Researcher: What is the target, and how does the starting design sit on it?

The target, a ProQ/FINO family protein from Rhodoblastus acidophilus: MNKTAKARCNAARDLLHAKWPTAFAGRGCSKKPLAIGITKQIMTELPEIGFHRLTAALSDYCSGPTYLRNVIEGAPRVGLDGRPCGVVSPDEASYAAQRLADWKTHRDAKSVERAAQ

The starting nanobody: QVQLQESGGGLVQAGGSLRLSCAVSGSNIRILRMDWYRQAPGKQRELVASLISGVLLDYADSVKGRFTITRDNAKNTVYLQMNSLKPEDTAVYYCHAGLYESEDSDDVEDYWGQGTQVTVSS

Folding the sequences together gives this model.
């Protein structure tokens, strides 16, 4: 993702955090798993954000370790009102654990490359 | 180029199940979401299920609790498990991907499969 695309994601994420602060944590903060169906609900309540901009921002929000480490079997998902809305399934937790492991592997490989320079 | 190929459609009795597959070929490093759409005769194409970044799910109300979107990273394949099928689920089902065109682009491109026919008889 280029710098311009990242800046647009950051701006959209800041908007989501400002509008629904109990659902969306700020950047760098620990993030609760989001409710299934939250994308459709956001598009209903904030259609001017646009579907592509929203899904890019949510993909960015959900891709980091501060989100993935909380996607644990049985963990409550949070709705836009900040209340529990569903739970993380075993399959969802398994996928998140794999994504987190891949992230750590990539980070460790990058550290080895820097040390060898 | 990303290419999407659906399979698994067919004729099934009401109350039955089918599993659709969407094989993704080409570079998928920038895929933002994978979706299933459907189009019944004489109707507009509608979103059925969406999988954002592999971890965030959304479903049309008409299929909630009956359909499940999943993925297999090893095979680079997205599935739509369709249970408790009804005649109104009869449609051509399309796999769709939203992705960045290139590493340096902030434009999202839409890619569609050819579609697979699902027919549910009463």
């Amino acid at each position: 993702m280029n710098k311009t695309a990242k800046a647009r994601c950051n701006a959209a994420r800041d908007l989501l955090h400002a509008k629904w602060p109990t659902a969306f944590a700020g950047r760098g903060c620990s993030k609760k798993p989001l409710a299934i169906g939250i994308t459709k609900q956001i598009m209903t309540e904030l259609p001017e954000i646009g579907f592509h901009r929203l899904t890019a921002a949510l993909s960015d929000y959900c891709s980091g370790p501060t989100y993935l480490r909380n996607v644990i079997e049985g963990a409550p998902r949070v709705g836009l009102d900040g209340r529990p809305c569903g739970v993380v399934s075993p399959d969802e937790a398994s996928y998140a654990a794999q994504r987190l492991a891949d992230w750590k592997t990539h980070r460790d490989a990058k550290s080895v490359e820097r040390a060898a320079q | 180029q990303v290419q999407l190929q659906e399979s698994g459609g067919g004729l099934v009795q009401a109350g039955g199940s089918l599993r659709l597959s969407c094989a993704v070929s080409g570079s998928n490093i920038r895929i933002l979401r994978m979706d299933w759409y459907r189009q019944a005769p004489g109707k507009q194409r509608e979103l059925v299920a969406s999988l954002i970044s592999g971890v965030l799910l959304d479903y049309a109300d008409s299929v909630k609790g009956r359909f499940t979107i999943t993925r297999d990273n090893a095979k680079n394949t997205v599935y739509l498990q369709m249970n408790s099928l009804k005649p109104e689920d009869t449609a051509v089902y399309y796999c769709h991907a939203g992705l960045y065109e290139s590493e340096d682009s902030d434009d999202v491109e839409d890619y569609w499969g050819q579609g697979t026919q699902v027919t549910v008889s009463s």

Modeller: All structures and binding changes here are computed, and none is confirmed by measurement. Numbering is sequential along each chain. The binder's CDR2 lies against the target's I36–G37 loop and the helix carrying T55, S59 and C62. CDR1 meets that helix too, CDR3 reaches target N2, R8 and H52, and the framework touches target K40 and Y95.

Researcher: What happens in the first round, with L32S in CDR1 and I52Y in CDR2?

Modeller: The pair ranks worse, and the start remains the incumbent. Binder L32 packs on target A56, and I52 on target T39, T55 and S59. The variant has no reliable pose, so lost packing or crowding by tyrosine are only guesses.

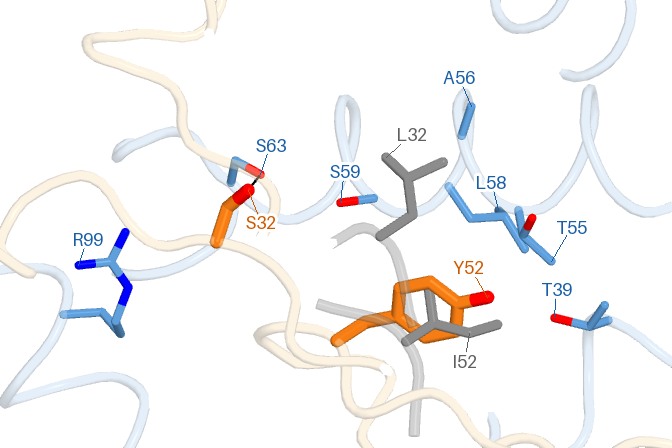
L32S and I52Y near target T55, A56 and S59, with old side chains gray, new ones orange and target residues blue. Each close-up shows one of several predicted models, with close polar atoms joined by dashes; the text follows the consensus of the predictions, so the two can differ.

Researcher: And D58S, in CDR2?

Modeller: A predicted loss, with no dependable pose. The aspartate packs on target G37 and hydrogen-bonds to the target's K40 backbone. Serine, shorter and uncharged, may be unable to replace that bond.

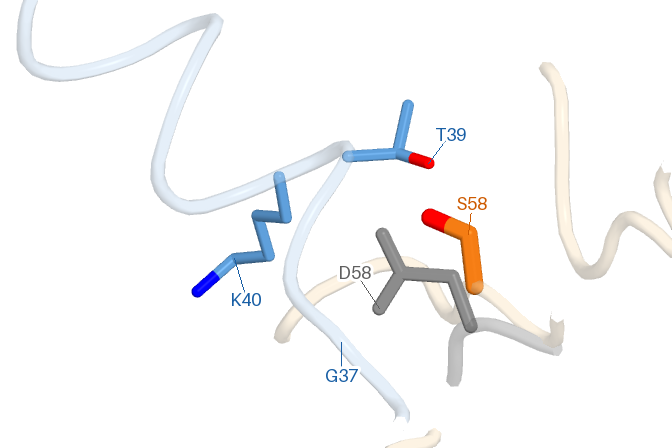
D58S beside target G37, T39 and K40.

Researcher: What about L57I in CDR2 with D107E in CDR3?

Modeller: The modelled interaction gets much stronger, making this the incumbent. Like leucine, isoleucine packs on target I36 and bonds backbone to backbone with target G37. E107 grazes target R8, where aspartate has no lasting contact, and binder L32, I52 and D58 add contacts. Beta branching may steady the extended backbone, but neither edit is isolated.

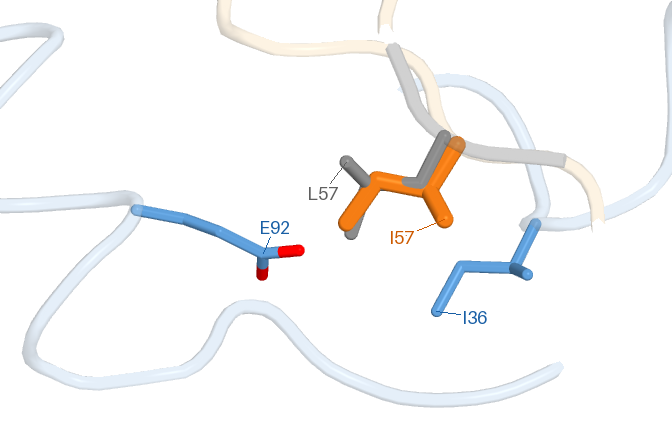
L57I beside target I36 and E92.

Researcher: Next, L56F in CDR2 and Y100F in CDR3?

Modeller: They rank far worse. Binder L56 nestles against target L34, L58 and C62, and Y100 against target M1 and A5. A ring at 56 may be too bulky, though without a trustworthy pose the missing hydroxyl at 100 could also matter.

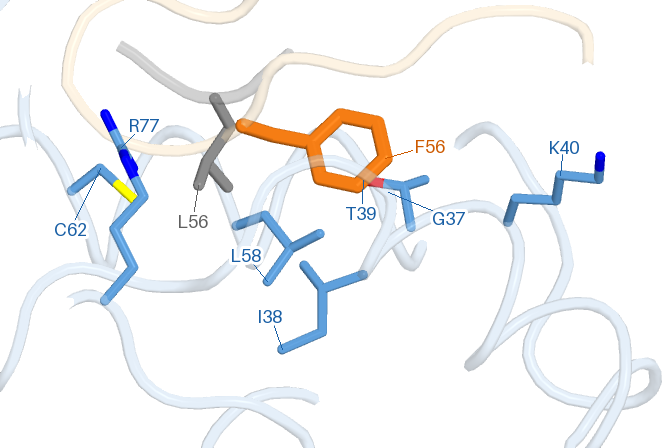
L56F near target I38, L58 and C62, with the variant laid onto the earlier pose.

Researcher: How does V108P in CDR3 fare?

Modeller: It is a predicted gain and carries forward. Proline keeps valine's packing on target H52. Binder H96 now meets target F51, S105 bonds to target N2, and L32 picks up target T55 as I52 loses it. Proline plausibly stiffens the loop in a useful shape.

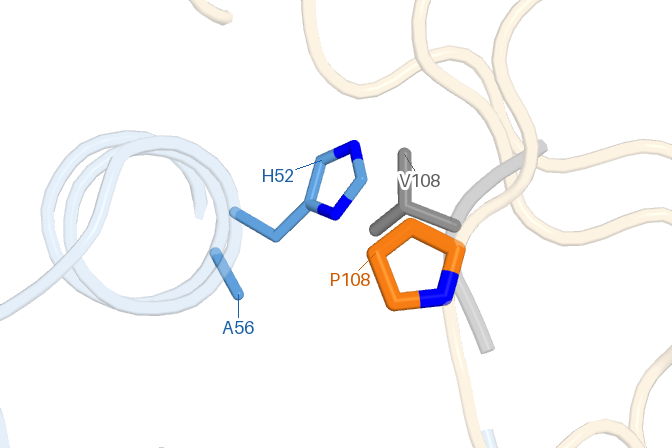
V108P beside target H52 and A56.

Researcher: And D104P, in the same loop?

Modeller: Predicted binding is much weaker. D104's backbone hydrogen bond to target N2 gives way to a faint touch, and the H96 contact with target F51 goes, despite some new contacts elsewhere. Proline lacks an amide hydrogen and restricts the backbone, either of which could hurt here.

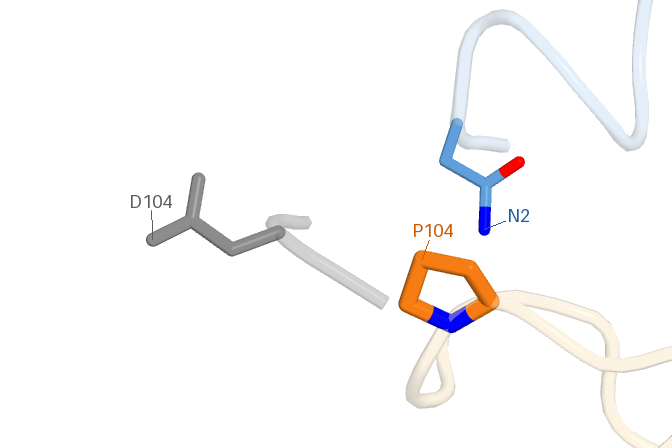
D104P beside target N2, with the old binder laid onto the new pose.

Researcher: What do I57N in CDR2 and S105F in CDR3 do?

Modeller: They bring a large predicted loss. Binder I57 packs on target I36 and E92, while S105 pairs backbones with target N2. Polar asparagine probably suits I36 poorly, but no firm pose emerges to show either edit's effect.

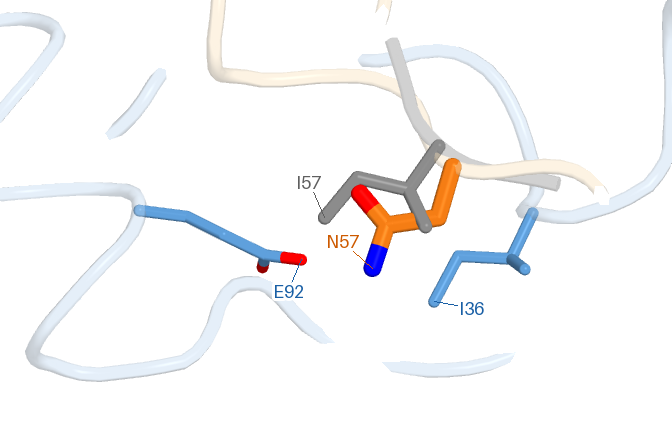
I57N beside target I36 and E92.

Researcher: How about G98V and D106E, both in CDR3?

Modeller: This ranks better and becomes the incumbent. Valine packs on target F51 and T55, where glycine makes no stable contact. Glutamate keeps the backbone bond to target R8 and also reaches target T4. The added packing may outweigh losses such as binder D61's salt bridge to target K40.

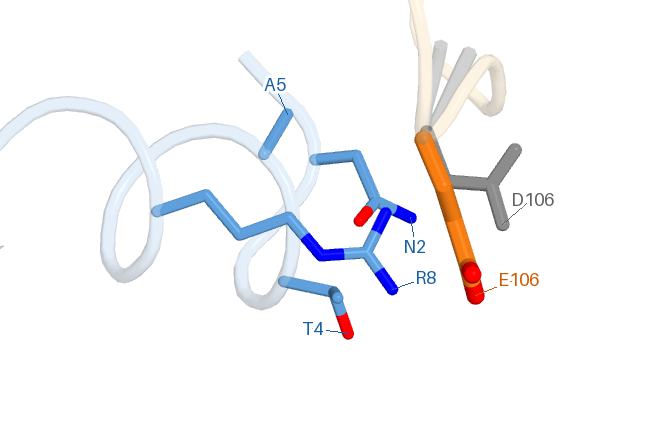
D106E among target N2, T4, A5 and R8.

Researcher: Now S53A and L56V in CDR2, with S105A and E109A in CDR3?

Modeller: Predicted binding is stronger, and all four carry forward. A53 retains packing on target S59 and the backbone bond to target R99, losing serine's side-chain bond. V56 keeps target C62 but gives up L34, I38 and L58. Position 105 still only brushes the target, and 109 stays clear. Binder D58 gains packing and hydrogen bonds with target T39, perhaps because smaller side chains let CDR2 settle.

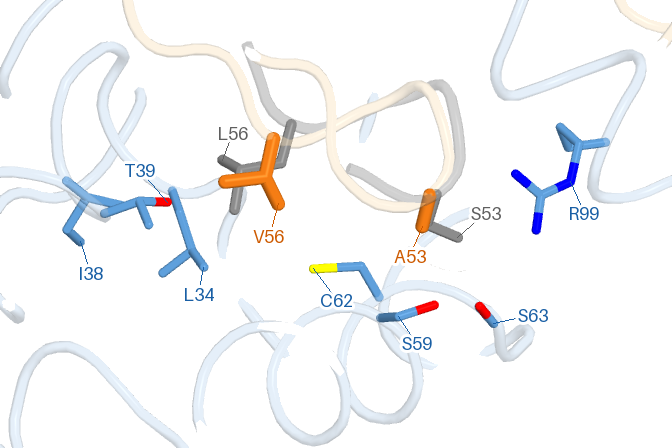
L56V and S53A near target L34, S59, C62 and R99.

Researcher: What does P108E do in CDR3?

Modeller: The modelled interaction gets weaker. Glutamate keeps target H52, adds A56 and forms a salt bridge with target R8. However, binder R33 loses its hydrogen bond to target T55, and V56 leaves target C62. Proline's rigidity may be worth more than the charge pair.

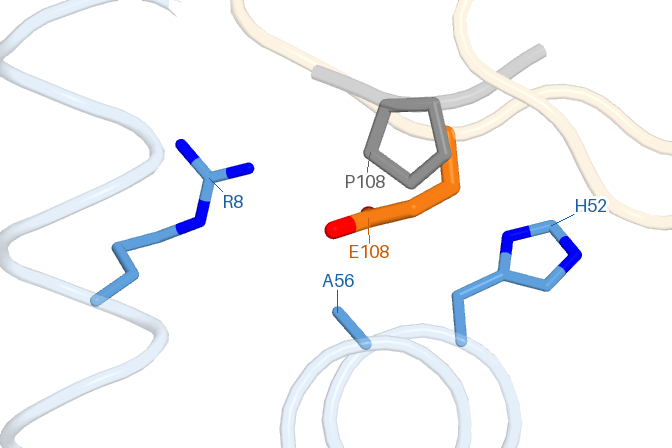
P108E near target R8, H52 and A56.

Researcher: And A53G and I57P in CDR2, plus V98L and E103D in CDR3?

Modeller: Together they rank worse. Glycine loses the packing on target S59, and L98 trades target F51 for H52. P57 and D103 preserve their predecessors' contacts, including backbone bonds to target G37 and N2. Poorer packing at 53 or 98 could be responsible.

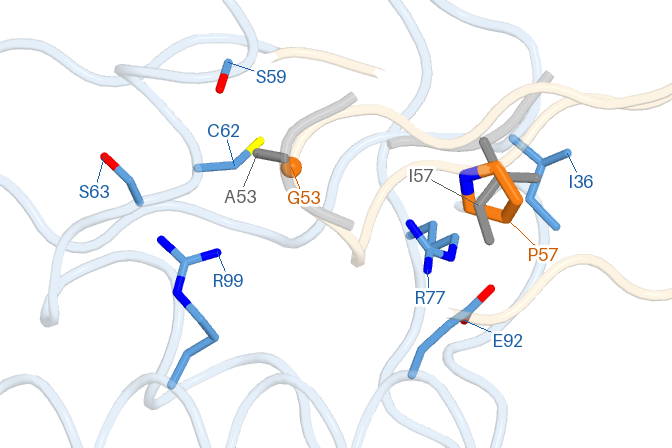
I57P and A53G near target I36, S59, E92 and R99.

Researcher: What of R33Y in CDR1, I57S and D58M in CDR2, and P108T in CDR3?

Modeller: The predicted loss is large, and the pose is uncertain. The edits replace R33's hydrogen bonding to target T55, I57's packing on target I36, D58's bonds to target T39 and K40, and the proline against target H52. Any of these could matter.

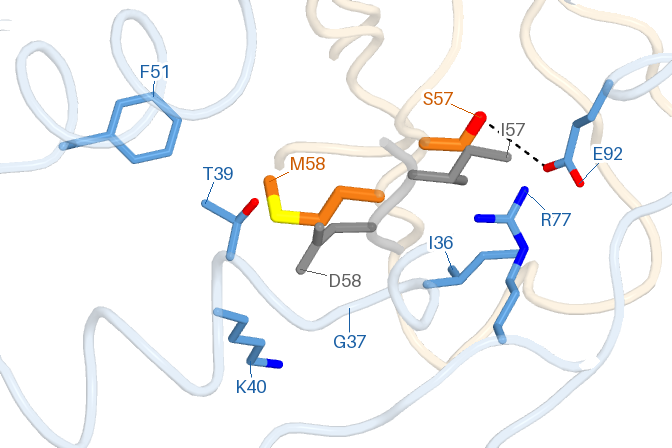
D58M and I57S near target I36, G37, T39 and K40.

Researcher: How do L32K in CDR1 and I57M in CDR2 compare?

Modeller: They rank worse. Lysine keeps target S59 but loses A56. Methionine keeps the backbone bond to target G37 without packing on I36 or E92, and binder V55 leaves target C62, Y67 and Y95. Long, flexible side chains may fit these surfaces less snugly.

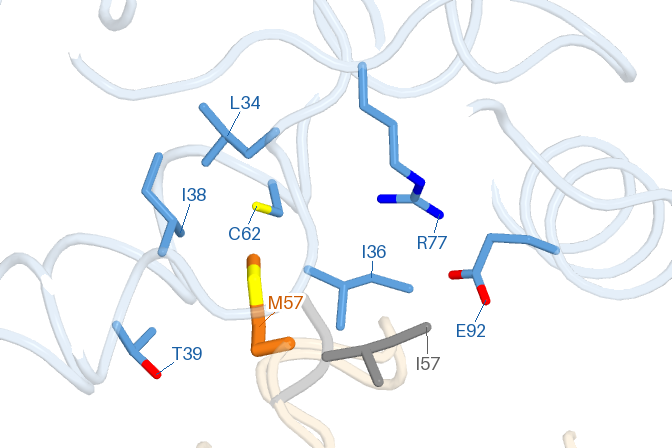
I57M near target I36 and E92.

Researcher: And L32M, I52R, I57Y and Y100F, across all three CDRs?

Modeller: Predicted binding is far weaker, with no credible pose. In the incumbent, these positions pack on target A56, L58, I36 and A5, respectively. Arginine beside hydrophobic target L58 is one suspect, and tyrosine's bulk another.

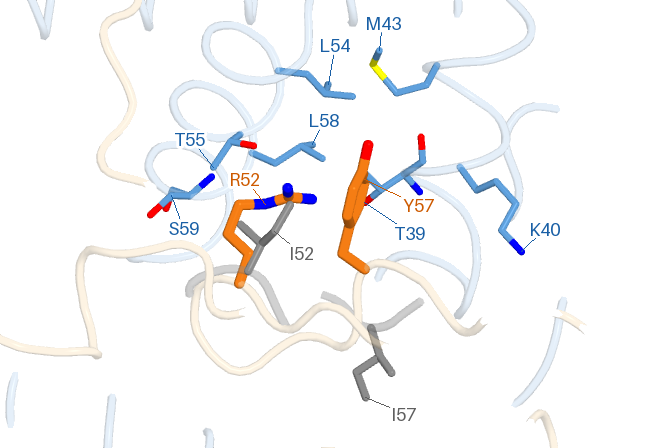
I52R and I57Y near target T39, L58 and S59, with the variant laid onto the earlier pose.

Researcher: What about L32Y in CDR1 with V98D in CDR3?

Modeller: The modelled interaction weakens greatly. Y32 gains a backbone bond to target S59 but loses A56. D98 gives up target F51 and only skims H52 and T55, while binder I57 loses its packing. A carboxylate probably suits the aromatic F51 patch poorly, though tyrosine may share the blame.

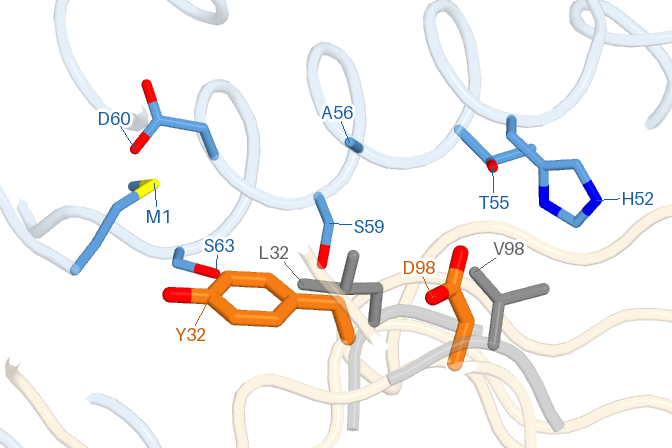
L32Y and V98D near target H52, T55, A56 and S59.

Researcher: And R33N in CDR1, I52L and D58S in CDR2, and E106D in CDR3?

Modeller: They give a predicted loss, and the pose shifts. N33 hardly reaches target T55, while S58 swaps its bonds to target T39 and K40 for packing on I36. L52 keeps target L58 and S59, and D106 bonds to target N2 instead of R8. D58S also loses on its own, making it a likely contributor.

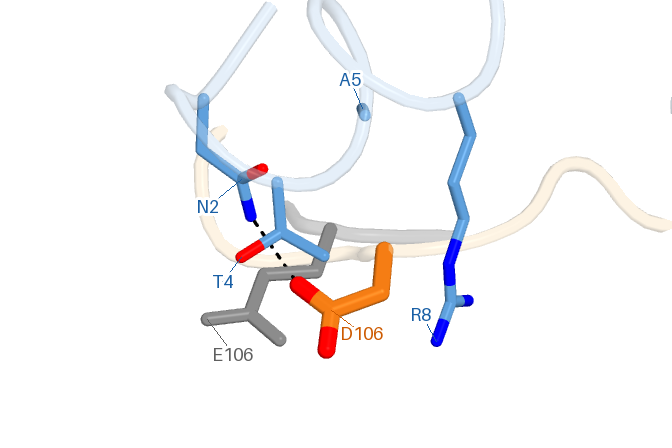
E106D among target N2, T4, A5 and R8.

Researcher: Which design is best overall?

Modeller: The incumbent from round nine, which ranks far better than the start and has a confidently predicted interface. It carries S53A, L56V, L57I, G98V, S105A, D106E, D107E, V108P and E109A.

Its sequence: QVQLQESGGGLVQAGGSLRLSCAVSGSNIRILRMDWYRQAPGKQRELVASLIAGVVIDYADSVKGRFTITRDNAKNTVYLQMNSLKPEDTAVYYCHAVLYESEDAEEPADYWGQGTQVTVSS

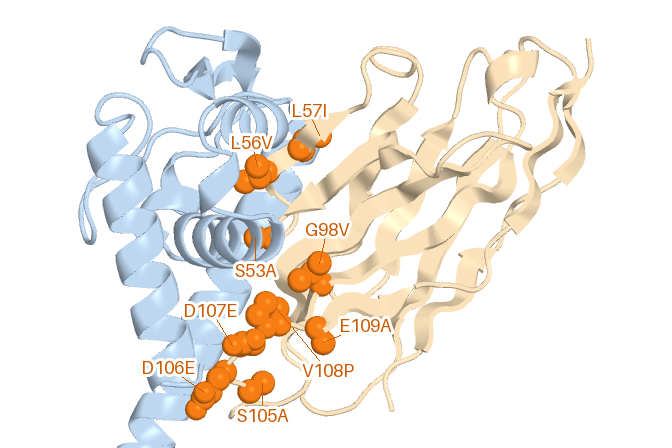
The final complex, with the target pale blue, the binder pale orange and side chains that differ from the start as orange spheres.

Researcher: So what does this target want from a binder?

Modeller: The predictions favor compact hydrophobic side chains in CDR2: I52, A53, V55 and V56 along the target's L58–C62 stretch, and I57 on target I36, pairing backbones with G37. D58 supplies hydrogen bonds to target T39 and K40. In CDR1, L32 covers target A56, and the long R33 reaches target T55. CDR3 does best with V98 on target F51, rigid P108 on target H52, glutamates at 106 and 107 near target R8, and a backbone able to bond to target N2.

Single edits argue against serine at 58, proline at 104 and glutamate at 108. Aromatic rings at 32, 52, 56 or 57, polar residues at 57 and charge at 98 also look worth avoiding, though that evidence comes only from combined edits.